# Nanobody substitutions against a DUF3791 domain-containing protein

The target is a DUF3791 domain-containing protein from Selenobaculum gbiensis.

Target sequence: MADMMDIMKISHHKAQKLMQRWIQRKFIPRQCFYYRYQGMFIGIDNTEGECFVENFKDLRTCLDWCHGIFEISELDEYKRQYRLGDDSIA

Starting nanobody, numbered sequentially along the chain: QVQLVESGGALVQPGGSLRLSCAASGFLVSSAVMRWYRQAPGKEREWVAGMIASAGVTSYEDSVKGRFTISRDDARNTVYLQMNSLKPEDTAVYYCNVDLGVDYWGQGTQVTVSS

Backbone model:
């Protein structure tokens, strides 16, 4: 239960510091973070220590990715299955 | 197959400029964390600069900040290191790096700053 709730919203400034630490191969916490910047939502998934960073146009897709609902390689299939139901509602 | 090929190293005078290139294949630089390292004779390889393309974040080692700039060309799948105001202390073999679960390195390109 708590791991589904462990996505941390952070400021752009804090996210920049976090990612700069990763670039320098320094420690960052084992969790998922997200922030908004220039109309995009950026997810930082370090739950397994590999620090995947992906950007999305909408918050729901970003949070679903962080929760492990889909892998980035499955994004198109995710949009057809899960987002079609949402997008079909006028 | 992942491959990194550096080029652009040369002999230059102090205060000069160079642009290094790292041509990548087998992965997209736009989806990776790309880093530059350098190794002077008899010294350990040290981190110089890096970028996370998907987030538009760059970072630089303190001694090169303001002088070096990392950038990319997604159409050419290539990362660059623009080096300005070069000093003798910048003399090293420069390596491009990507971590895709294991580290991949290019063969390096020699930069020599000498009068």
């Amino acid at each position: 239960m708590a791991d589904m709730m462990d996505i941390m919203k952070i400021s752009h400034h804090k996210a920049q510091k976090l990612m700069q630490r990763w670039i320098q191969r320094k420690f960052i916490p084992r969790q998922c973070f997200y922030y908004r910047y220039q109309g995009m939502f950026i997810g930082i998934d370090n739950t397994e220590g590999e620090c995947f960073v992906e950007n999305f146009k909408d918050l729901r897709t970003c949070l679903d990715w962080c929760h492990g609902i889909f892998e980035i390689s499955e994004l198109d299939e995710y949009k057809r299955q899960y987002r079609l139901g949402d997008d079909s509602i006028a | 197959q992942v491959q990194l090929v550096e080029s652009g190293g040369a002999l230059v005078q102090p205060g000069g400029s160079l642009r290094l290139s790292c041509a990548a294949s087998g992965f997209l630089v736009s989806s990776a964390v790309m880093r530059w390292y350098r190794q002077a004779p008899g010294k350990e390889r040290e981190w110089v600069a890096g970028m996370i393309a998907s987030a538009g974040v760059t970072s630089y080692e303190d001694s090169v900040k303001g002088r070096f700039t990392i950038s990319r060309d997604d159409a050419r799948n290539t990362v660059y290191l623009q080096m300005n105001s070069l000093k003798p202390e910048d003399t090293a073999v420069y390596y491009c790096n990507v971590d895709l679960g294991v580290d991949y390195w290019g063969q390096g390109t020699q930069v020599t700053v000498s009068s």

All structures and substitution effects are computational predictions, not measurements.

## Valine 33 to leucine, arginine 35 to methionine, serine 54 to tryptophan, alanine 55 to leucine

In the binder's CDR1, Val33 grazes target Trp22 and Ile23, while Arg35 hydrogen-bonds to their backbone. In CDR2, Ser54 hydrogen-bonds to target Val53 and Asn55, and Ala55 touches Met19. The predicted effect is negative. The nanobody binds differently, with Trp54 against target Arg60, Leu63 and Asp64, possibly because the original anchoring bonds are lost. The starting design remains the baseline.

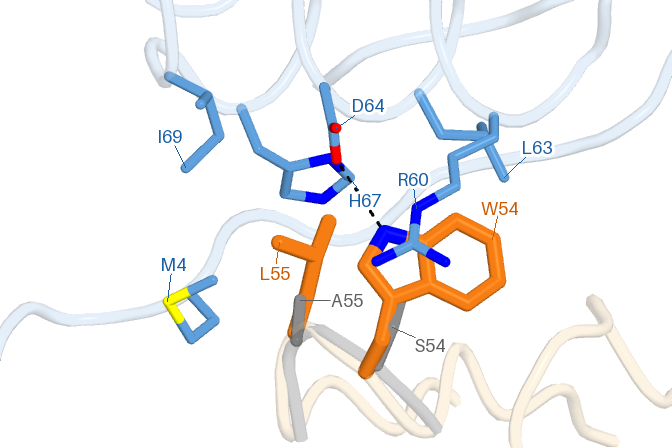
Alanine 55 to leucine and serine 54 to tryptophan near target Arg60, Leu63 and His67, with the old binder laid onto the new pose (old side chains gray, new orange, target blue). Throughout, dashed lines are the polar contacts of just the one model drawn; the text counts only contacts that most of the models share.

## Glycine 50 to leucine, valine 57 to leucine, aspartate 103 to tyrosine

Binder Gly50 skims target Ile23, Val57 touches Met19, and Asp103 in CDR3 forms a salt bridge with Arg25. This variant is expected to be a weaker binder. The pose shifts: Leu57 reaches target Ala15, Gln16 and Val53, but Tyr103 has no lasting partner and binder Arg35 loses its backbone bonds. The added hydrophobic contact apparently cannot replace these polar anchors.

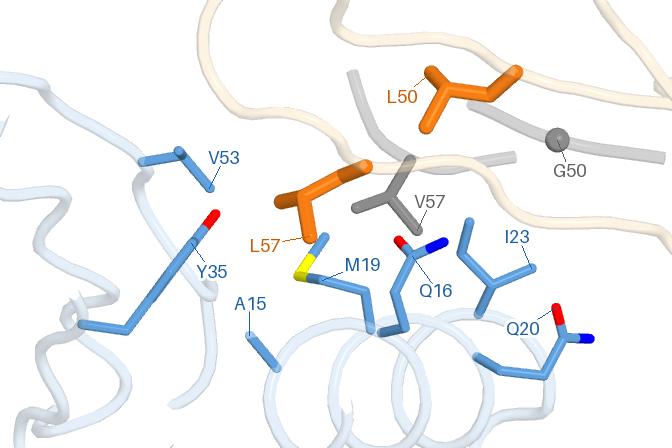
Valine 57 to leucine and glycine 50 to leucine, with target Gln16, Met19 and Ile23.

## Glycine 50 to tyrosine, threonine 58 to valine, serine 59 to aspartate, aspartate 99 to glutamate

Binder Gly50 lies by target Ile23, the Thr58 backbone bonds to Gln20, Ser59 bonds to Gln24, and Asp99 pairs with Arg25. The combination is predicted to be severely damaging. No reliable complex emerges. A tyrosine ring may not fit the space left by glycine, though that substitution is not isolated.

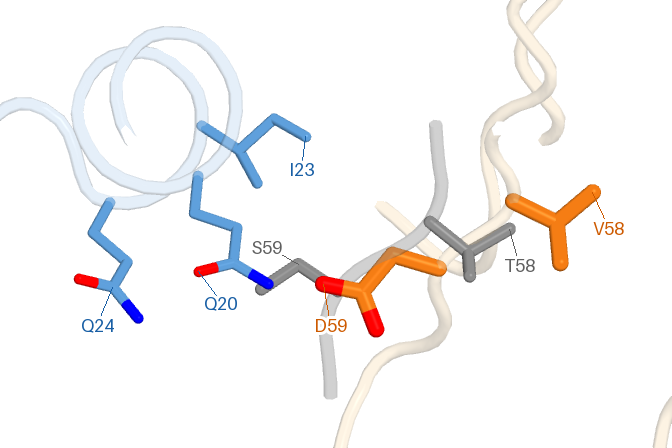
Serine 59 to aspartate and threonine 58 to valine, with target Gln20, Ile23 and Gln24.

## Arginine 35 to aspartate, serine 54 to threonine, serine 59 to tyrosine

Binder Arg35 bonds to the target backbone despite lying near the like-charged Arg25, Ser54 bonds to Val53, and Ser59 to Gln24. The predicted effect is strongly negative, leaving the binding mode uncertain. Aspartate would complement target Arg25 in charge, but it cannot donate arginine's hydrogen bonds, which may matter more.

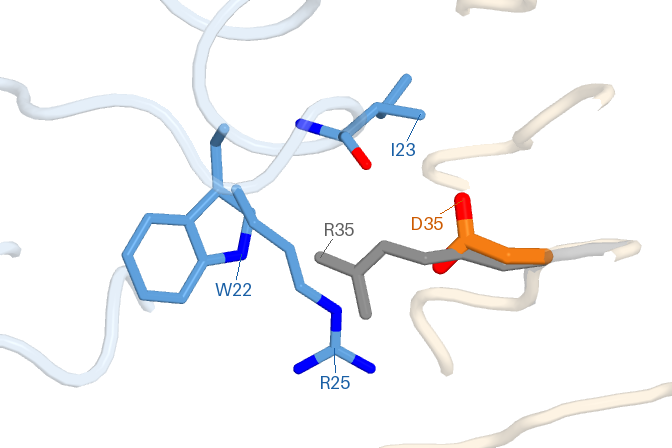
Arginine 35 to aspartate by target Trp22, Ile23 and Arg25, with the variant laid onto the earlier pose.

## Serine 31 to arginine, serine 54 to alanine, serine 59 to aspartate, aspartate 99 to glutamate

Binder Ser31, in CDR1, has no persistent contact. Ser54 bonds to target Val53 and Asn55, Ser59 to Gln24, and Asp99 pairs with Arg25. The set is predicted to be advantageous and becomes the baseline.

Arg31 adds a salt bridge to target Glu54, a plausible source of the gain. Ala54 trades a hydrogen bond for nonpolar contact with Val53 and keeps its backbone bond to Asn55. Asp59 and Glu99 preserve their predecessors' contacts. Both also appeared in the unfavorable Tyr50 variant, which points to Tyr50 or Val58 as the problem there.

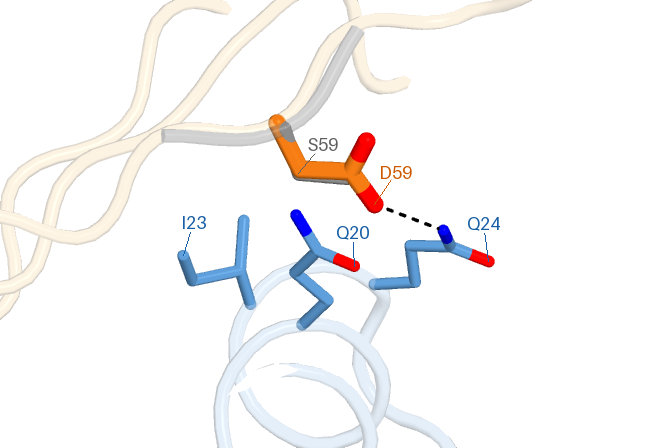
Serine 59 to aspartate, with target Gln20, Ile23 and Gln24.

## Isoleucine 52 to proline, aspartate 59 to glycine, glycine 101 to methionine

Binder Ile52 nestles among target Met19, Ile23 and Val53, Asp59 bonds to Gln24, and Gly101 brushes Glu50. A much weaker binder is expected, and no dependable pose is found. Proline may distort CDR2 at this hydrophobic patch, while glycine removes the side chain that meets Gln24.

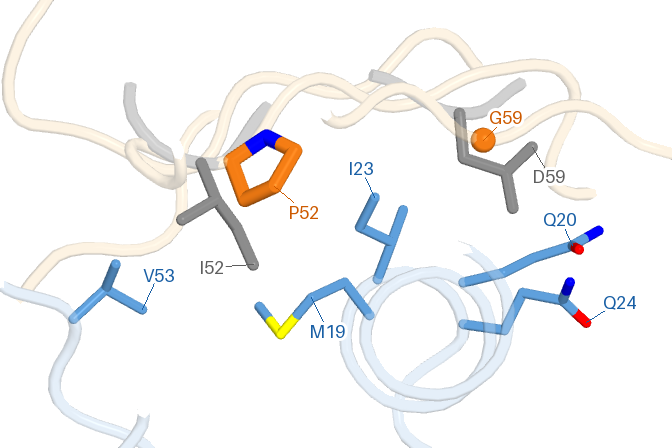
Isoleucine 52 to proline and aspartate 59 to glycine, with target Met19, Ile23, Gln24 and Val53.

## Isoleucine 52 to lysine, aspartate 59 to leucine, glycine 101 to alanine

The same binder residues face the target's hydrophobic patch, Gln24 and Glu50, respectively. These substitutions are predicted to be highly damaging, with no well-defined complex. Lysine would put a charge among nonpolar groups, and leucine cannot hydrogen-bond to Gln24; either could contribute.

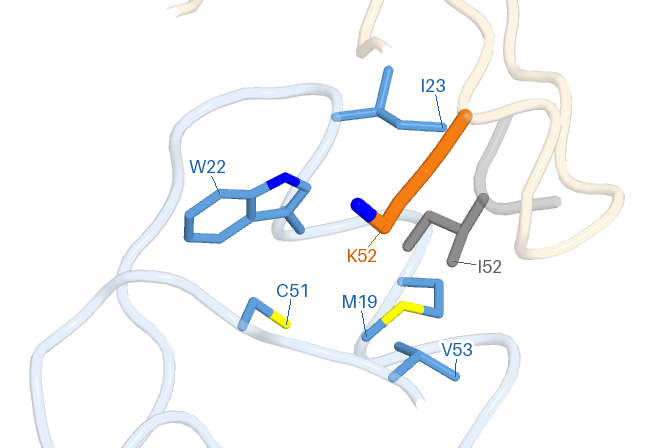
Isoleucine 52 to lysine, with target Met19, Ile23 and Val53.

## Arginine 31 to glycine, isoleucine 52 to methionine, aspartate 59 to serine

Binder Arg31 pairs with target Glu54, Ile52 fills the hydrophobic patch, and Asp59 bonds to Gln24. The predicted effect is large and negative. Met52 and Ser59 retain the earlier contacts, but the salt bridge disappears and binder Ala54 releases target Val53 and Asn55. Losing the hold on this target strand probably outweighs the new contacts of binder Val57 with Gln20 and Ile23.

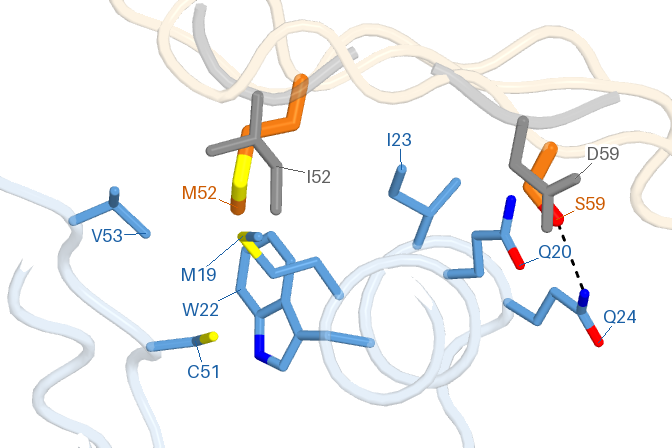
Isoleucine 52 to methionine and aspartate 59 to serine, with target Met19, Ile23, Gln24 and Val53.

## Aspartate 59 to arginine, asparagine 97 to histidine, glycine 101 to isoleucine

Binder Asp59 and Asn97 hydrogen-bond to target Gln24 and Arg25, respectively, and Gly101 lies near Glu50. The variant is expected to bind far more weakly, and its placement is unresolved. All the replacements are larger, so crowding is possible, but no contacts are available to confirm it.

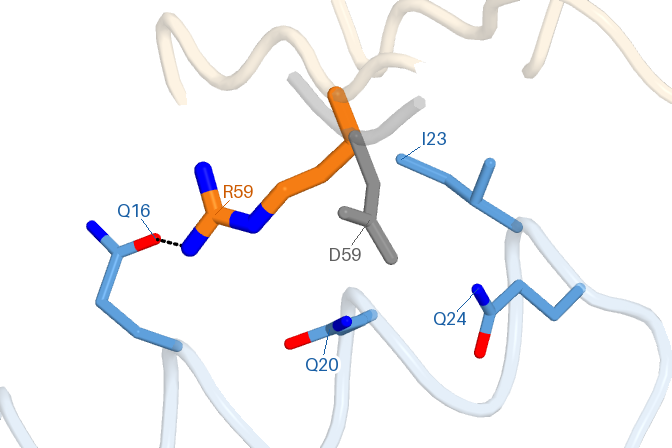
Aspartate 59 to arginine, with target Gln20, Ile23 and Gln24.

## Valine 33 to leucine, arginine 35 to isoleucine, aspartate 59 to glutamate, glutamate 99 to leucine

Binder Val33 rests against target Trp22, Arg35 bonds to the adjacent backbone, Asp59 bonds to Gln24, and Glu99 pairs with Arg25. The changes are predicted to be very damaging. No credible pose remains, perhaps because aliphatic side chains at 35 and 99 leave the target's polar groups without partners.

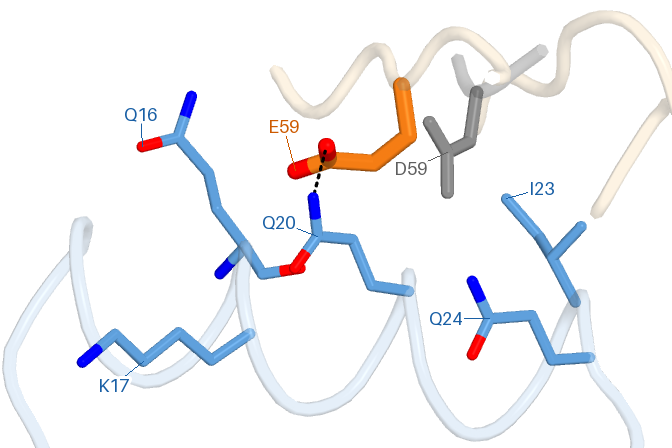
Aspartate 59 to glutamate, with target Gln20, Ile23 and Gln24.

## Arginine 31 to leucine, arginine 35 to methionine, alanine 55 to threonine

The binder's Arg31 and Arg35 engage target Glu54 and the Trp22–Ile23 backbone, while Ala55 touches Met19. The predicted effect is sharply negative, and the complex is poorly determined. Leucine and methionine supply bulk without the guanidinium group that both polar interactions use, a likely cause.

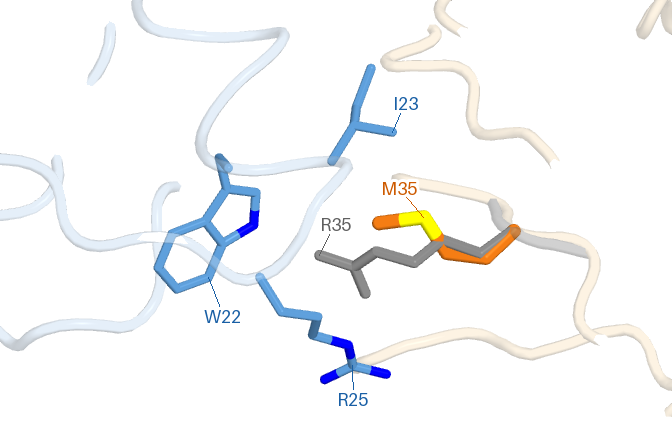
Arginine 35 to methionine by target Trp22, Ile23 and Arg25, with the variant laid onto the earlier pose.

## Arginine 31 to alanine, alanine 55 to isoleucine, valine 57 to tyrosine, aspartate 59 to phenylalanine

Binder Arg31 pairs with target Glu54, Ala55 and Val57 flank Met19, and Asp59 bonds to Gln24. This is expected to be a much weaker binder. Tyr57 gains hydrogen bonds to target His12 and Tyr35, and Ile55 and Phe59 spread over more surface. However, the Glu54 and Gln24 interactions vanish, binder Arg35 loses its bond to Trp22, and Ile52 leaves Ile23. Added bulk seems to unseat the central contacts.

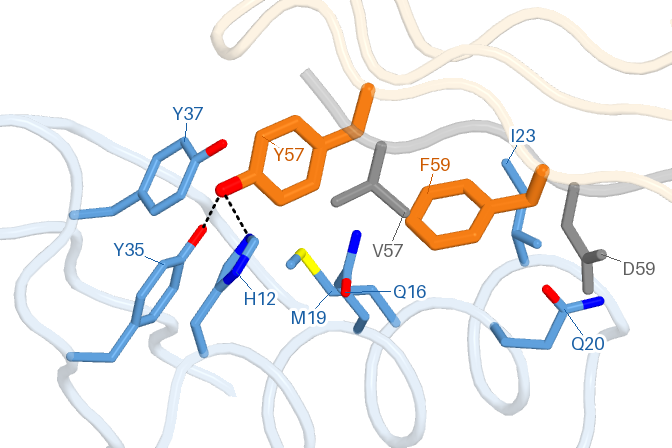
Valine 57 to tyrosine and aspartate 59 to phenylalanine, with target His12, Met19, Gln20 and Tyr35.

## Glycine 50 to isoleucine, aspartate 59 to threonine, asparagine 97 to tryptophan

Binder Gly50 sits close to target Ile23, while Asp59 and Asn97 bond to Gln24 and Arg25. Together the substitutions are predicted to be heavily damaging. The nanobody cannot be placed with confidence; isoleucine and tryptophan may overfill sites that held small residues.

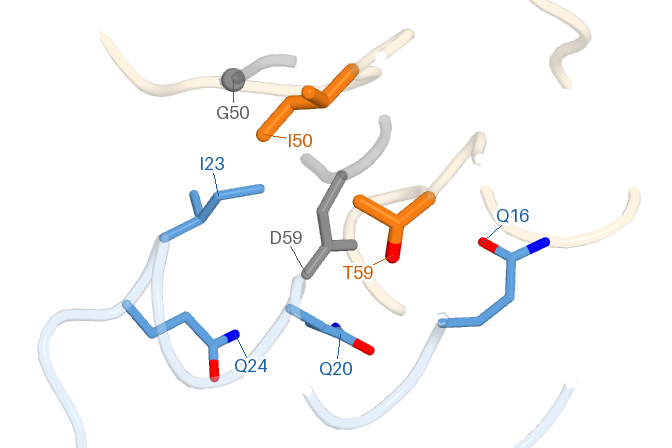
Aspartate 59 to threonine and glycine 50 to isoleucine, with target Gln20, Ile23 and Gln24.

## Arginine 35 to leucine, isoleucine 52 to leucine, aspartate 59 to tyrosine

Binder Arg35, Ile52 and Asp59 all touch target Ile23. The predicted effect is strongly negative, with no trustworthy binding mode. Even the conservative Leu52 alters shape, but the loss of the hydrogen bonds from Arg35 and the bulk of Tyr59 are also plausible causes.

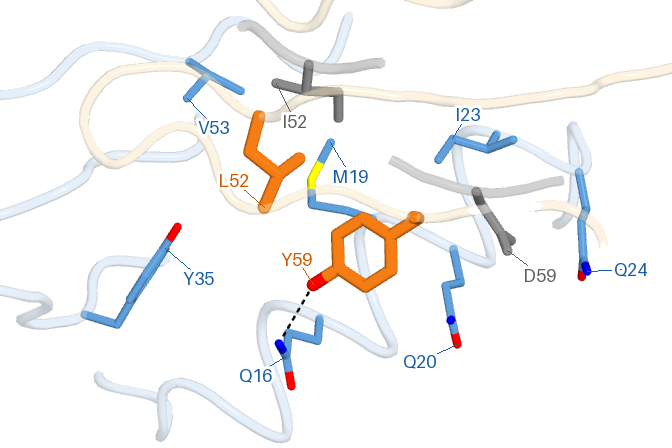
Isoleucine 52 to leucine and aspartate 59 to tyrosine, with target Met19, Gln20, Ile23 and Val53.

## Arginine 35 to tyrosine, aspartate 59 to leucine, asparagine 97 to tyrosine, aspartate 103 to glycine

Binder Arg35, Asn97 and Asp103 surround target Arg25, and Asp59 bonds to Gln24. A weaker binder is expected. The pose slides, giving CDR2 backbone bonds to target His12, Gln16 and Tyr35, while Leu59 meets Met19 and Ile23. The other new residues make no stable contact, and the Glu54 salt bridge breaks. Dismantling the network around Arg25 probably permits the drift.

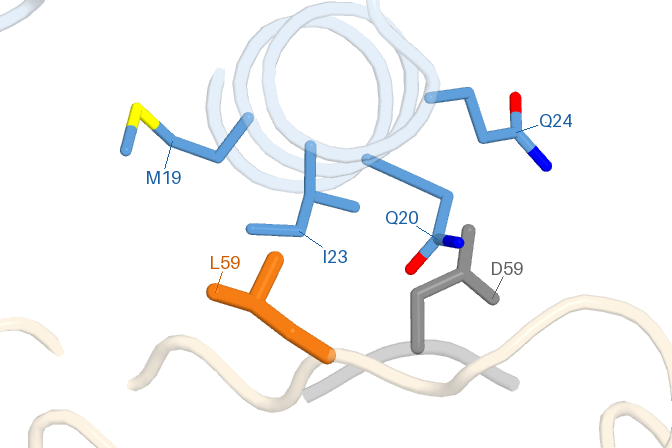
Aspartate 59 to leucine, with target Met19, Gln20, Ile23 and Gln24.

## Arginine 31 to leucine, arginine 35 to leucine, glutamate 99 to glutamine, aspartate 103 to histidine

Binder Arg31 pairs with target Glu54, Arg35 bonds to the target backbone, and Glu99 and Asp103 both pair with Arg25. The variant is predicted to be severely damaging to binding, and no settled pose results. Removing every salt bridge along with the bonds from Arg35 likely leaves too little to orient the nanobody.

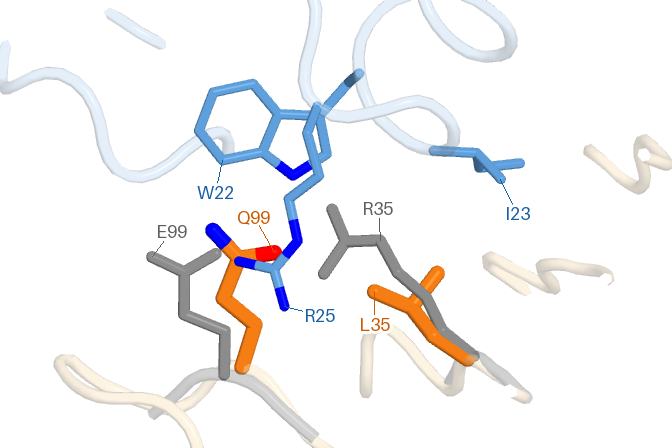
Glutamate 99 to glutamine and arginine 35 to leucine by target Trp22, Ile23 and Arg25, with the variant laid onto the earlier pose.

## Valine 33 to leucine, arginine 35 to histidine, aspartate 103 to leucine

Binder Val33 touches target Trp22, Arg35 bonds to the Trp22–Ile23 backbone, and Asp103 pairs with Arg25. The predicted effect is negative and large. Leu33, His35 and Leu103 still touch Trp22, Ile23 and Arg25, respectively, but without the hydrogen bonds or salt bridge. Simple contact appears to be a poor replacement for these polar interactions.

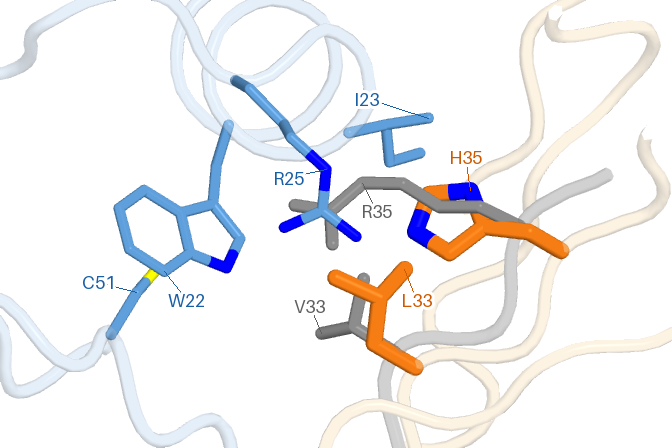
Arginine 35 to histidine and valine 33 to leucine, with target Trp22, Ile23 and Arg25.

## Alanine 32 to glycine, valine 33 to threonine, glutamate 99 to arginine

Binder Ala32 has no consistent contact, Val33 lies against target Trp22, and Glu99 pairs with Arg25. This variant is expected to be a stronger binder and becomes the baseline.

Thr33, similar to valine in shape, keeps the Trp22 contact and adds a hydrogen bond, and binder Ile52 now reaches Trp22 too. Arg99 forms a salt bridge with target Glu50. Its proximity to Arg25 is perhaps tolerated because binder Asp103 still offsets that charge. Gly32 makes no steady contact, and the individual contributions are not separated.

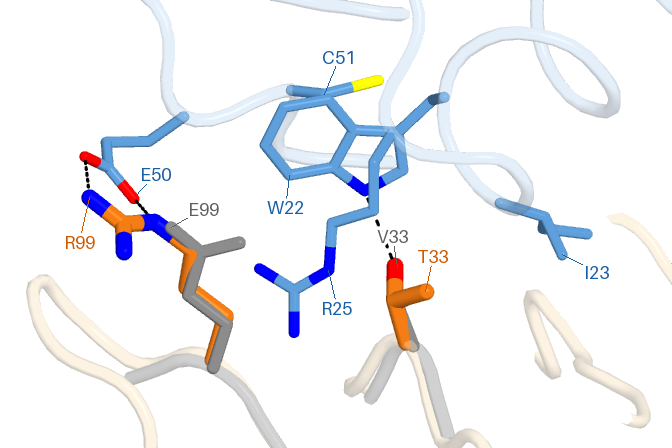
Glutamate 99 to arginine and valine 33 to threonine, with target Trp22, Arg25 and Glu50.

## Final design and target preferences

The last variant is the best overall, with a confidently modelled interface and much stronger predicted binding than the start. It carries Arg31, Gly32, Thr33, Ala54, Asp59 and Arg99.

Final sequence: QVQLVESGGALVQPGGSLRLSCAASGFLVSRGTMRWYRQAPGKEREWVAGMIAAAGVTDYEDSVKGRFTISRDDARNTVYLQMNSLKPEDTAVYYCNVRLGVDYWGQGTQVTVSS

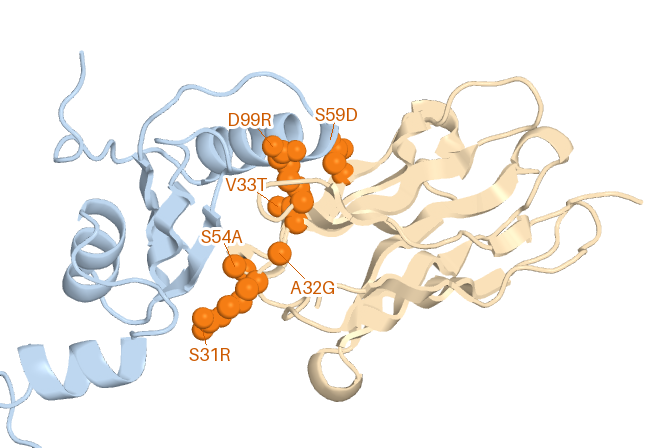
The final complex, with the target pale blue, the binder pale orange and side chains that differ from the start as orange spheres.

The predictions favor a compact hydrophobic center, with binder Ile52, Ala54, Ala55 and Val57 covering target Met19, Ile23 and Val53, and framework Trp47 against Ile23 and Gln24. Around it they favor specific polar partners: binder Arg35 for the Trp22–Ile23 backbone, Thr33 for Trp22, a short hydrogen-bonding residue such as Asp59 for Gln24, and Tyr37, Asn97 and Asp103 for Arg25. Arginines at binder positions 31 and 99 suit target Glu54 and Glu50.

Because substitutions came in groups, the cautions are inferences. The predictions disfavor replacing binder Arg35, Ile52 or Asp103, enlarging Gly50, Asn97 or Gly101, adding bulk at 55, 57 or 59, and exchanging polar anchors for hydrophobic surface.